The target is an endonuclease from the Parcubacteria group, possibly a single domain of the full protein. Its binding site spread across a stretch of beta strand and the neighbouring helices and loops, mixing hydrophobic side chains, charged side chains and exposed backbone.

Target sequence: MFFVYIIENNNGKLYIGQTYNLEKRILGHNELGKGYTSKFRPWKLVYSEKFDSRKEAMEREKYLKTGVGREWIKDNIKRA

The binder was an antibody Fv, starting from: VH: EVQLVESGGGLVQPGKSLKLSCEASGFSIIGINLHWVRQAPGRGLESVAYINYNSSSKKYADAVKGRFTVSRDNAKNLLFLQMNILKSEDTAMYYCARTHLPGLYWGQGTMVTVSS VL: DIQMTQSPSSLPASLGDRVTINCQASQDIQGAVNWYQQKPGKAPKLLIYYANYLEDGVPSRFSGSGSGRDSSFTISSLESEDIGSYYCQQNFALPDTFGPGTKLEIK

Here is the predicted structure of the unmutated complex.
């Protein structure tokens, strides 16, 4: 099972990712990782989707990172 | 406001068919994964059907495979459940639900009673 | 399908009590558990998603935890408005599946 997810920090910054282990990946973002997202902690999970294949998950992640995808996020996930 | 409104429930005889509808308002279903969940009177919740955002993936509970079909009309903002060969054990409140966070946001339900 | 069990099935409690409901999946679900409250005659309402995240507008007396197969849901101090049925749901694999529910009652 593969996951596409969106996390949000306290300033409303969003990060979109794909993983086979969402629990471990979120732990990496908030505690253990040293990449880009470590600079903007803490992060809250605000969306996730399940996929049977990594290819489908990567395609969805790619869509969500487009301008059209970000408008969809604004309309449907970042409410109120 | 975000709302989901189910319709099409009622009393039907075993072996007959019903088609349920769910109308979304306050948001577009484009890009959103949708669910049908049922609850028999005095019983717990049971997932019935799932359809993903582009209709490329549909999933059904074993109890309804081959009898129920989920579909969506994104242009009309509608989700459907075609229920064929209804059985008494299909008697339940049927809820439409959308993905909300990792969880679900639910409609009010429509009651289906399958009885002679 | 992933089967969910839930205990207790019925939970009489007094106002102000700390209440805990447990849920177990038939396989590892990596913390992908949601909790819903259902009041009589109403649709379920999401309280907690992905083990321990509180839905907006949900009081802080509600909390959750979970990893592997096991998850729990806690009300730190029971209030009269918390009466109803509570369901866990795995969100790890399709189809999503629910626990059988816990009926929370004032004794």
């Amino acid at each position: 099972m593969f996951f596409v997810y969106i996390i949000e920090n306290n300033n409303g910054k969003l990060y979109i990712g794909q993983t086979y282990n969402l629990e471990k990946r979120i732990l990496g973002h908030n505690e253990l990782g040293k990449g880009y997202t470590s600079k903007f902690r803490p992060w809250k999970l605000v969306y996730s989707e399940k996929f049977d294949s990594r290819k489908e998950a990567m395609e969805r992640e790619k869509y969500l990172k487009t301008g059209v995808g970000r408008e969809w996020i604004k309309d449907n996930i970042k409410r109120a | 406001e975000v709302q989901l409104v189910e319709s099409g429930g009622g009393l039907v005889q075993p072996g007959k068919s019903l088609k349920l509808s769910c109308e979304a308002s306050g948001f577009s279903i484009i890009g959103i994964n949708l669910h049908w969940v049922r609850q028999a009177p005095g019983r717990g919740l049971e997932s019935v059907a799932y359809i993903n955002y582009n209709s490329s993936s549909k999933k059904y509970a074993d109890a309804v495979k081959g009898r129920f079909t989920v579909s969506r009309d994104n242009a009309k903002n509608l989700l459907f459940l075609q229920m064929n060969i209804l059985k008494s054990e299909d008697t339940a409140m049927y809820y439409c639900a959308r993905t909300h966070l990792p969880g679900l946001y639910w409609g009010q339900g429509t009651m289906v009673t399958v009885s002679s | 399908d992933i089967q969910m069990t839930q205990s207790p099935s019925s939970l009489p409690a007094s106002l102000g009590d700390r209440v805990t409901i447990n849920c177990q999946a038939s396989q590892d679900i990596q913390g992908a558990v949601n909790w819903y409250q259902q009041k009589p005659g109403k649709a379920p309402k999401l309280l907690i998603y992905y083990a321990n995240y509180l839905e907006d507008g949900v009081p802080s007396r509600f909390s959750g935890s979970g990893s592997g197969r096991d998850s729990s849901f806690t009300i730190s101090s029971l209030e009269s408005e918390d009466i109803g049925s509570y369901y866990c749901q795995q969100n790890f694999a399709l189809p999503d599946t629910f626990g059988p529910g816990t009926k929370l009652e004032i004794k």

None of these binders was made or tested, so every structure and binding outcome is a computed prediction. Binder residues carry H: for the heavy chain or L: for the light chain, and target residues have no prefix. Numbering runs sequentially along each chain and follows no antibody scheme.

## Step 1: H:Gly31 and L:Leu54

The edits were H:Gly31 to Ile and L:Leu54 to Phe. The glycine backbone hydrogen-bonded to Arg60, and the leucine grazed Lys44. When these edits went in, predicted affinity fell below that of the starting design.

H:Ile31 kept the bond and packed against Arg60, Tyr63 and Trp72, while L:Phe54 made no lasting contact. The neighbouring H:Ile30 lost its backbone bond to Trp72, suggesting that the added bulk shifted the loop.

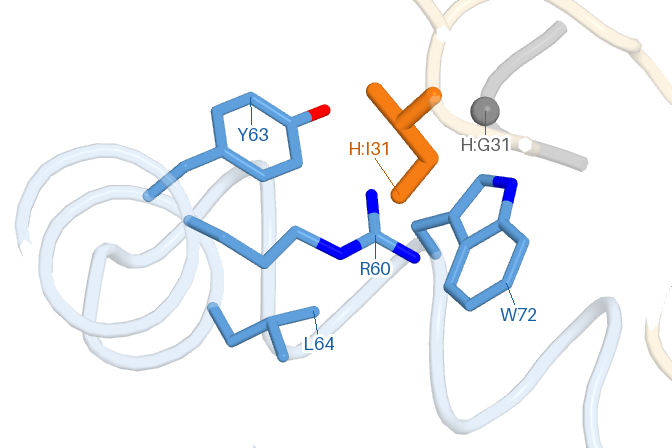
H:Gly31 to Ile, with the old residue gray, the new one orange, and target residues Arg60, Tyr63, Leu64 and Trp72 blue. Throughout, dashed lines are the polar contacts of just the one model drawn; the description keeps to bonds found in a majority of the models.

## Step 2: H:Arg98 and L:Tyr53

H:Arg98 to Asn was paired with L:Tyr53 to Glu. The arginine bonded to the Asn76 backbone, and the tyrosine lay against Lys44 and Leu45. Predicted binding trailed far behind that of the starting design.

H:Asn98 lost contact, and L:Glu53 touched only Lys44. Shorter reach and poorer cover of hydrophobic Leu45 may both have mattered.

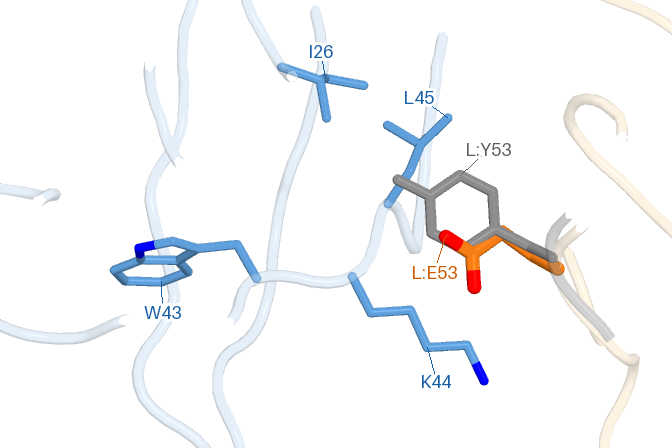
L:Tyr53 to Glu, with Ile26, Trp43, Lys44 and Leu45.

## Step 3: H:Asn33, L:Tyr49 and L:Tyr50

This step combined H:Asn33 to Leu, L:Tyr49 to Met and L:Tyr50 to Glu. The asparagine bonded to Glu49, and L:Tyr49 to the Leu45 backbone. L:Tyr50 bonded to the Glu23 backbone and covered Leu22, Glu23, Ile26 and Leu45. The computed binding outlook was strongly negative.

The complex could not be modelled reliably, leaving no contacts to interpret. A charge on that largely hydrophobic patch was one plausible cost.

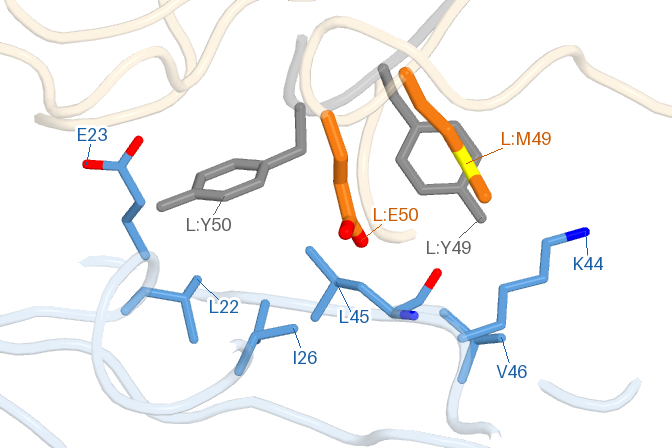
L:Tyr50 to Glu and L:Tyr49 to Met, overlaid on the earlier design's pose near Leu22, Glu23, Ile26 and Leu45.

## Step 4: H:Ile32, L:Asp56 and L:Asn91

The edits were H:Ile32 to Leu, L:Asp56 to Ser and L:Asn91 to Asp. The old residues respectively touched Trp72, formed a salt bridge with Lys44 and hydrogen-bonded to Lys50. Modelled binding was judged about equal to that of the starting design, which was retained.

H:Leu32 still met Trp72. The Lys44 bridge disappeared as L:Asp91 formed one with Lys50, so gain and loss may have cancelled.

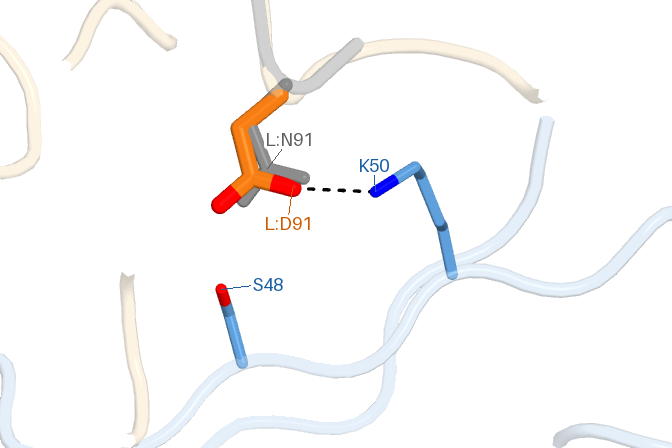
L:Asn91 to Asp, with Ser48 and Lys50.

## Step 5: H:Tyr53 and L:Tyr49

H:Tyr53 to Ala came with L:Tyr49 to Asp. The first tyrosine rested on Phe51 and Arg60, and the second bonded to the Leu45 backbone. The pair appeared highly detrimental to predicted binding.

Neither replacement held a contact, probably because both were too short to span the gap that a ring had filled.

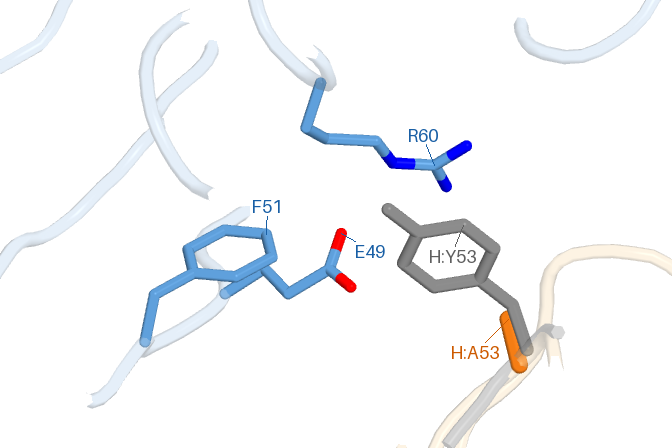
H:Tyr53 to Ala, with Glu49, Phe51 and Arg60.

## Step 6: H:Tyr53, H:Leu101 and L:Phe92

The edits were H:Tyr53 to Glu, H:Leu101 to Val and L:Phe92 to Tyr. The original tyrosine touched Phe51 and Arg60, the leucine Val46, and the phenylalanine Phe3. The combination seemed to hurt modelled binding.

H:Val101 retained Val46, and L:Tyr92 reached Met1 as well as Phe3. H:Glu53 was the likeliest problem, exchanging ring packing for a negative charge close to Glu49.

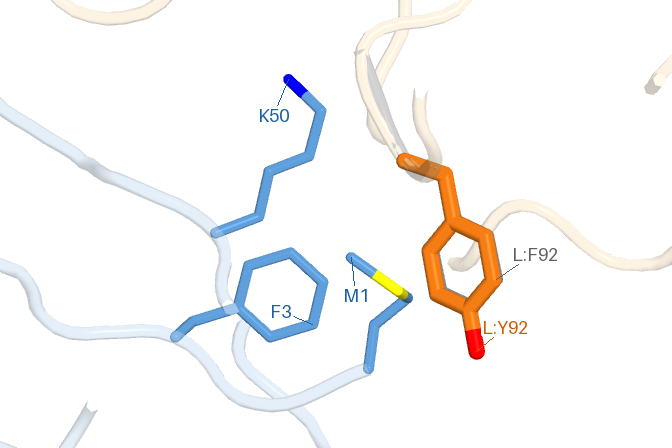
L:Phe92 to Tyr, with Met1, Phe3 and Lys50.

## Step 7: L:Tyr49 and L:Leu94

L:Tyr49 to Val accompanied L:Leu94 to Gln. The tyrosine bonded to the Leu45 backbone, and the leucine leaned on Lys50. With both edits in place, predicted affinity fell sharply.

L:Gln94 still lay against Lys50, whereas L:Val49 made no stable contact. Valine lacks tyrosine's reach and hydroxyl, which may explain the drop.

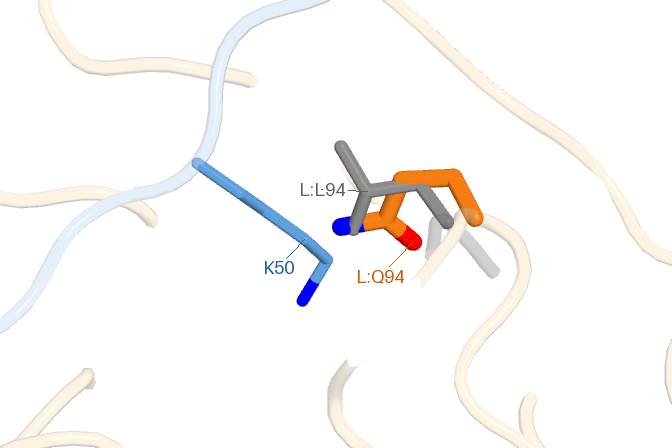
L:Leu94 to Gln, with Lys50.

## Step 8: H:Asn33 and H:Pro102

The edits were H:Asn33 to Ala and H:Pro102 to Ser. The asparagine bonded to Glu49, and the proline packed against Leu45. Predicted binding surpassed that of the starting design, and this became the best design so far.

Both old contacts faded, as did the Lys44 salt bridge, but H:Leu101 gained a backbone-to-backbone hydrogen bond with Ser48. Removing the rigid proline may have let the loop settle against the target strand, although the alanine could also have contributed.

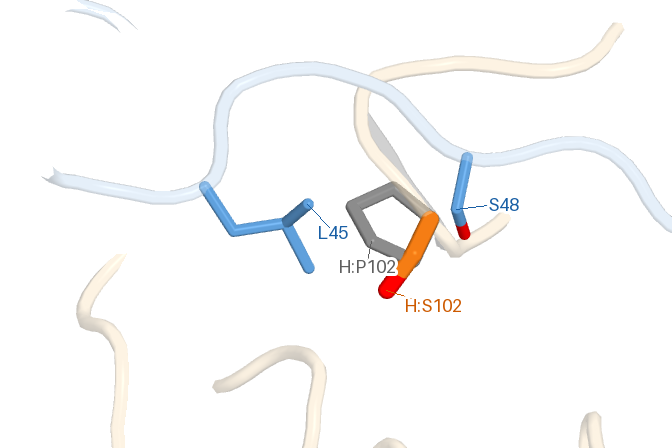
H:Pro102 to Ser, with Leu45 and Ser48.

## Step 9: H:Ser56 and L:Phe92

H:Ser56 to Lys was paired with L:Phe92 to Leu. The serine brushed Glu56, and the phenylalanine rested on Phe3. The computed binding outlook was roughly neutral, and neither edit was kept.

H:Lys56 found no lasting partner. L:Leu92 preserved the Phe3 contact, suggesting that an aliphatic side chain could serve there.

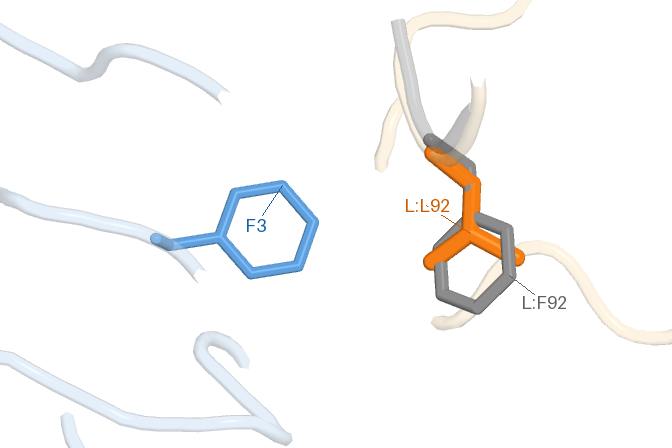
L:Phe92 to Leu, with Phe3.

## Step 10: H:Leu101 and L:Leu94

The edits were H:Leu101 to Pro and L:Leu94 to Glu. The first leucine touched Val46 and bonded to Ser48, while the second touched Lys50. Against the best design so far, modelled binding was judged worse.

Those contacts survived, and L:Glu94 even added a salt bridge with Lys50. The contacts therefore did not explain the decline.

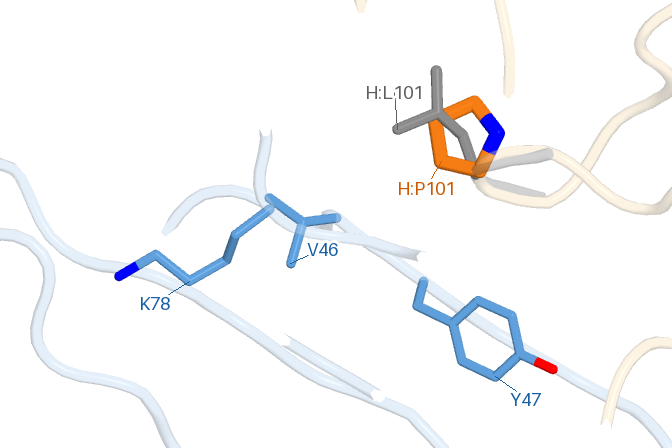
H:Leu101 to Pro, with Val46, Tyr47 and Lys78.

## Step 11: H:Tyr53 and L:Gly31

H:Tyr53 to Arg came with L:Gly31 to Ser. The tyrosine covered Phe51 and Arg60, and the glycine scarcely reached Glu23. The pair appeared detrimental to predicted binding.

L:Ser31 gained hydrogen bonds to Glu23, but H:Arg53 put a positive charge beside Arg60. That repulsion may have outweighed the new bonds.

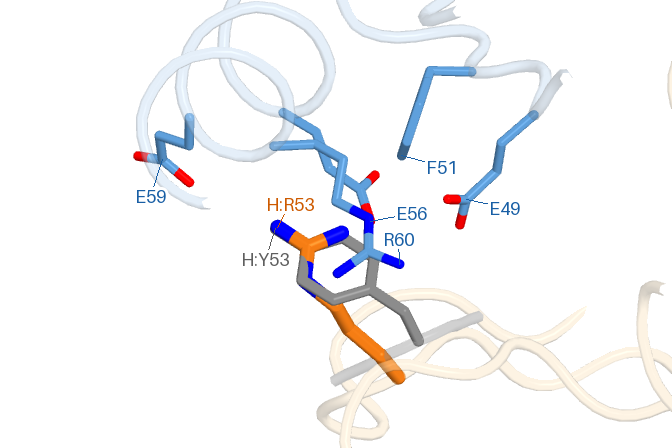
H:Tyr53 to Arg, with Glu49, Phe51, Glu56, Glu59 and Arg60.

## Step 12: H:Arg98, L:Gly31 and L:Tyr50

This step combined H:Arg98 to Glu, L:Gly31 to Asn and L:Tyr50 to Met. The arginine bonded to the Asn76 backbone, and the glycine grazed Glu23. The tyrosine covered Leu22 and Leu45 and bonded to the Glu23 backbone. The edits seemed to hurt modelled binding greatly.

H:Glu98 formed a salt bridge with Arg79, L:Asn31 touched Glu23, and L:Met50 retained both leucines. These contacts apparently could not make up for the lost bonds to the target backbone.

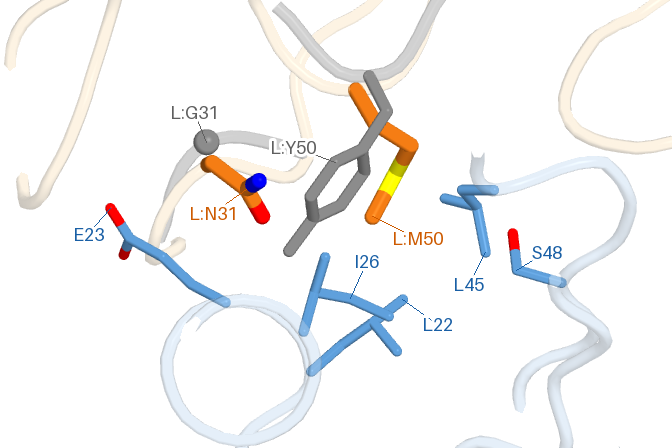
L:Tyr50 to Met and L:Gly31 to Asn, with Leu22, Glu23, Ile26 and Leu45.

## Step 13: H:Ile32 and L:Leu94

The edits were H:Ile32 to Phe and L:Leu94 to Thr. The old residues lay against Trp72 and Lys50, respectively. When both edits went in, predicted affinity rose, and they were carried forward.

H:Phe32 reached Asn76 as well as Trp72, L:Thr94 hydrogen-bonded to Asp52, and the Lys44 salt bridge returned. Broader aromatic packing on the helix or the polar contacts could account for the gain.

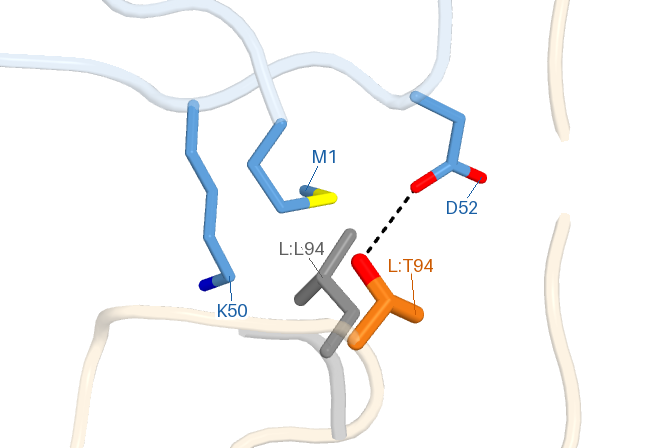
L:Leu94 to Thr, with Met1, Lys50 and Asp52.

## Step 14: H:Leu101 and L:Tyr49

H:Leu101 to Ile accompanied L:Tyr49 to Ser. The leucine engaged Val46 and Ser48, while the tyrosine packed against Leu45 and bonded to its backbone. Predicted binding trailed far behind that of the best design so far.

H:Ile101 kept its contacts and added Leu45, but L:Ser49 lost touch and the Lys44 bridge broke. A hydroxyl probably needed the ring's length to reach the strand.

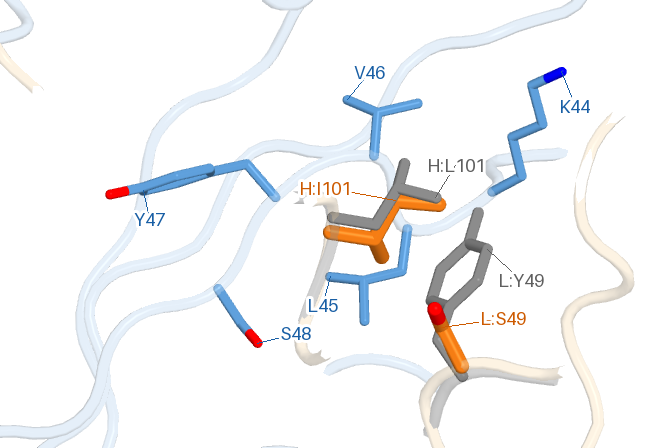
H:Leu101 to Ile and L:Tyr49 to Ser, with Lys44 through Ser48.

## Step 15: H:Gly31, H:Ser57 and L:Phe92

The edits were H:Gly31 to Ile, H:Ser57 to Ala and L:Phe92 to His. The glycine bonded to Arg60, the serine brushed Glu56, and the phenylalanine covered Phe3. The computed binding outlook was strongly negative.

H:Ile31 added packing against Tyr63 and Trp72, but H:Ile30 again lost its Trp72 bond. H:Ala57 made no lasting contact, L:His92 only skimmed the target, and L:Thr94 released Asp52. A shifted loop and weaker hydrophobic packing may have compounded each other.

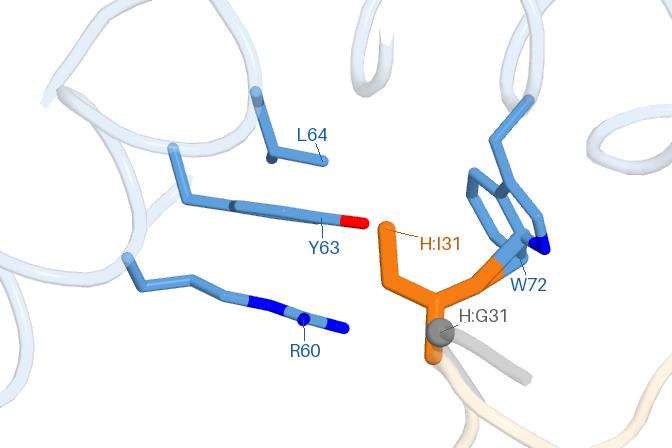
H:Gly31 to Ile, with Arg60, Tyr63, Leu64 and Trp72.

## Step 16: H:His100, L:Gly31 and L:Asn52

This step combined H:His100 to Tyr, L:Gly31 to Lys and L:Asn52 to Asp. The glycine grazed Glu23, and the other two had no stable contact. Against the best design so far, modelled binding was judged better, and all three edits were kept.

H:Tyr100 packed against Lys78 and Ala80, H:Arg98 bonded to the Arg79 backbone, and L:Lys31 lay against Glu23. L:Asp52 remained unengaged. A fuller hold on the C-terminal loop and a positive charge near Glu23 may both have helped.

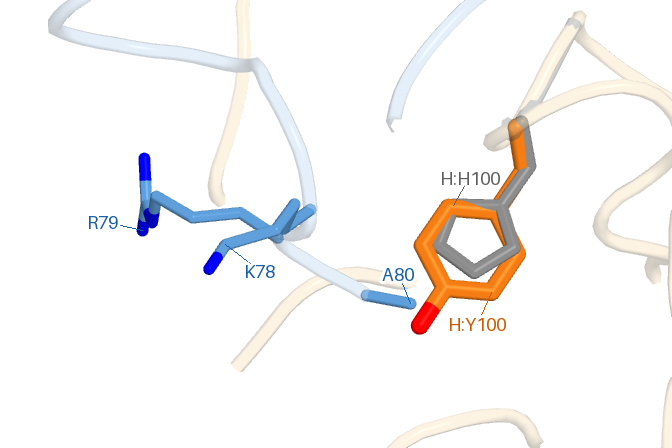
H:His100 to Tyr, with Lys78, Arg79 and Ala80.

## The resulting design

The best design overall carried the edits of steps 8, 13 and 16 and was predicted to bind far better than the start, with a confidently modelled interface.

Final sequence: VH: EVQLVESGGGLVQPGKSLKLSCEASGFSIIGFALHWVRQAPGRGLESVAYINYNSSSKKYADAVKGRFTVSRDNAKNLLFLQMNILKSEDTAMYYCARTYLSGLYWGQGTMVTVSS VL: DIQMTQSPSSLPASLGDRVTINCQASQDIQKAVNWYQQKPGKAPKLLIYYADYLEDGVPSRFSGSGSGRDSSFTISSLESEDIGSYYCQQNFATPDTFGPGTKLEIK

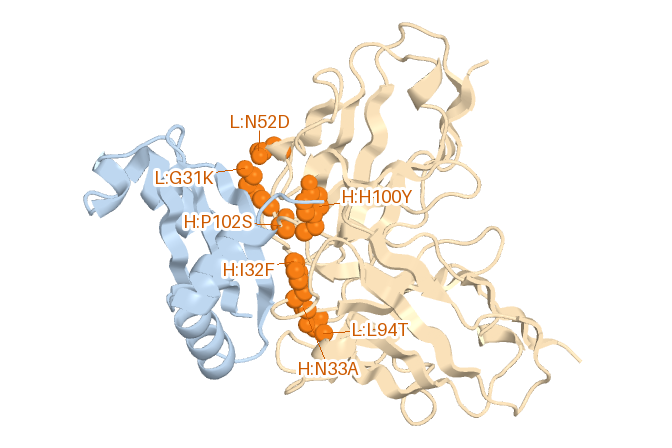
The final complex, with the target pale blue, the binder pale orange and side chains that differ from the start as orange spheres.

## What the predictions favored

Because edits always came in groups, preferences at single positions are inferences. The predictions most consistently favored L:Tyr49, whose ring and hydroxyl suited Leu45 and its backbone. L:Tyr50 and L:Tyr53 completed the aromatic cover there. Elsewhere, they favored neutral H:Tyr53 between Glu49 and Arg60, long H:Arg98 reaching the target backbone, and a hydrophobic residue such as L:Phe92 against Phe3. H:Lys59 and L:Asp96 supplied salt bridges to Asp52 and Lys50 but were never varied.

Predicted gains came with small residues at H:Ala33 and H:Ser102, alongside backbone pairing of H:Leu101 with Ser48. Further gains came with aromatic H:Phe32 at Trp72 together with polar L:Thr94, and with aromatic H:Tyr100 at the C-terminal loop together with L:Lys31 near Glu23 and L:Asp52.

The predictions disfavored variants that replaced those light-chain tyrosines, added bulk at H:Gly31 or put either charge at H:Tyr53. They also argued against giving up hydrogen bonds to the target backbone, even in exchange for a new salt bridge.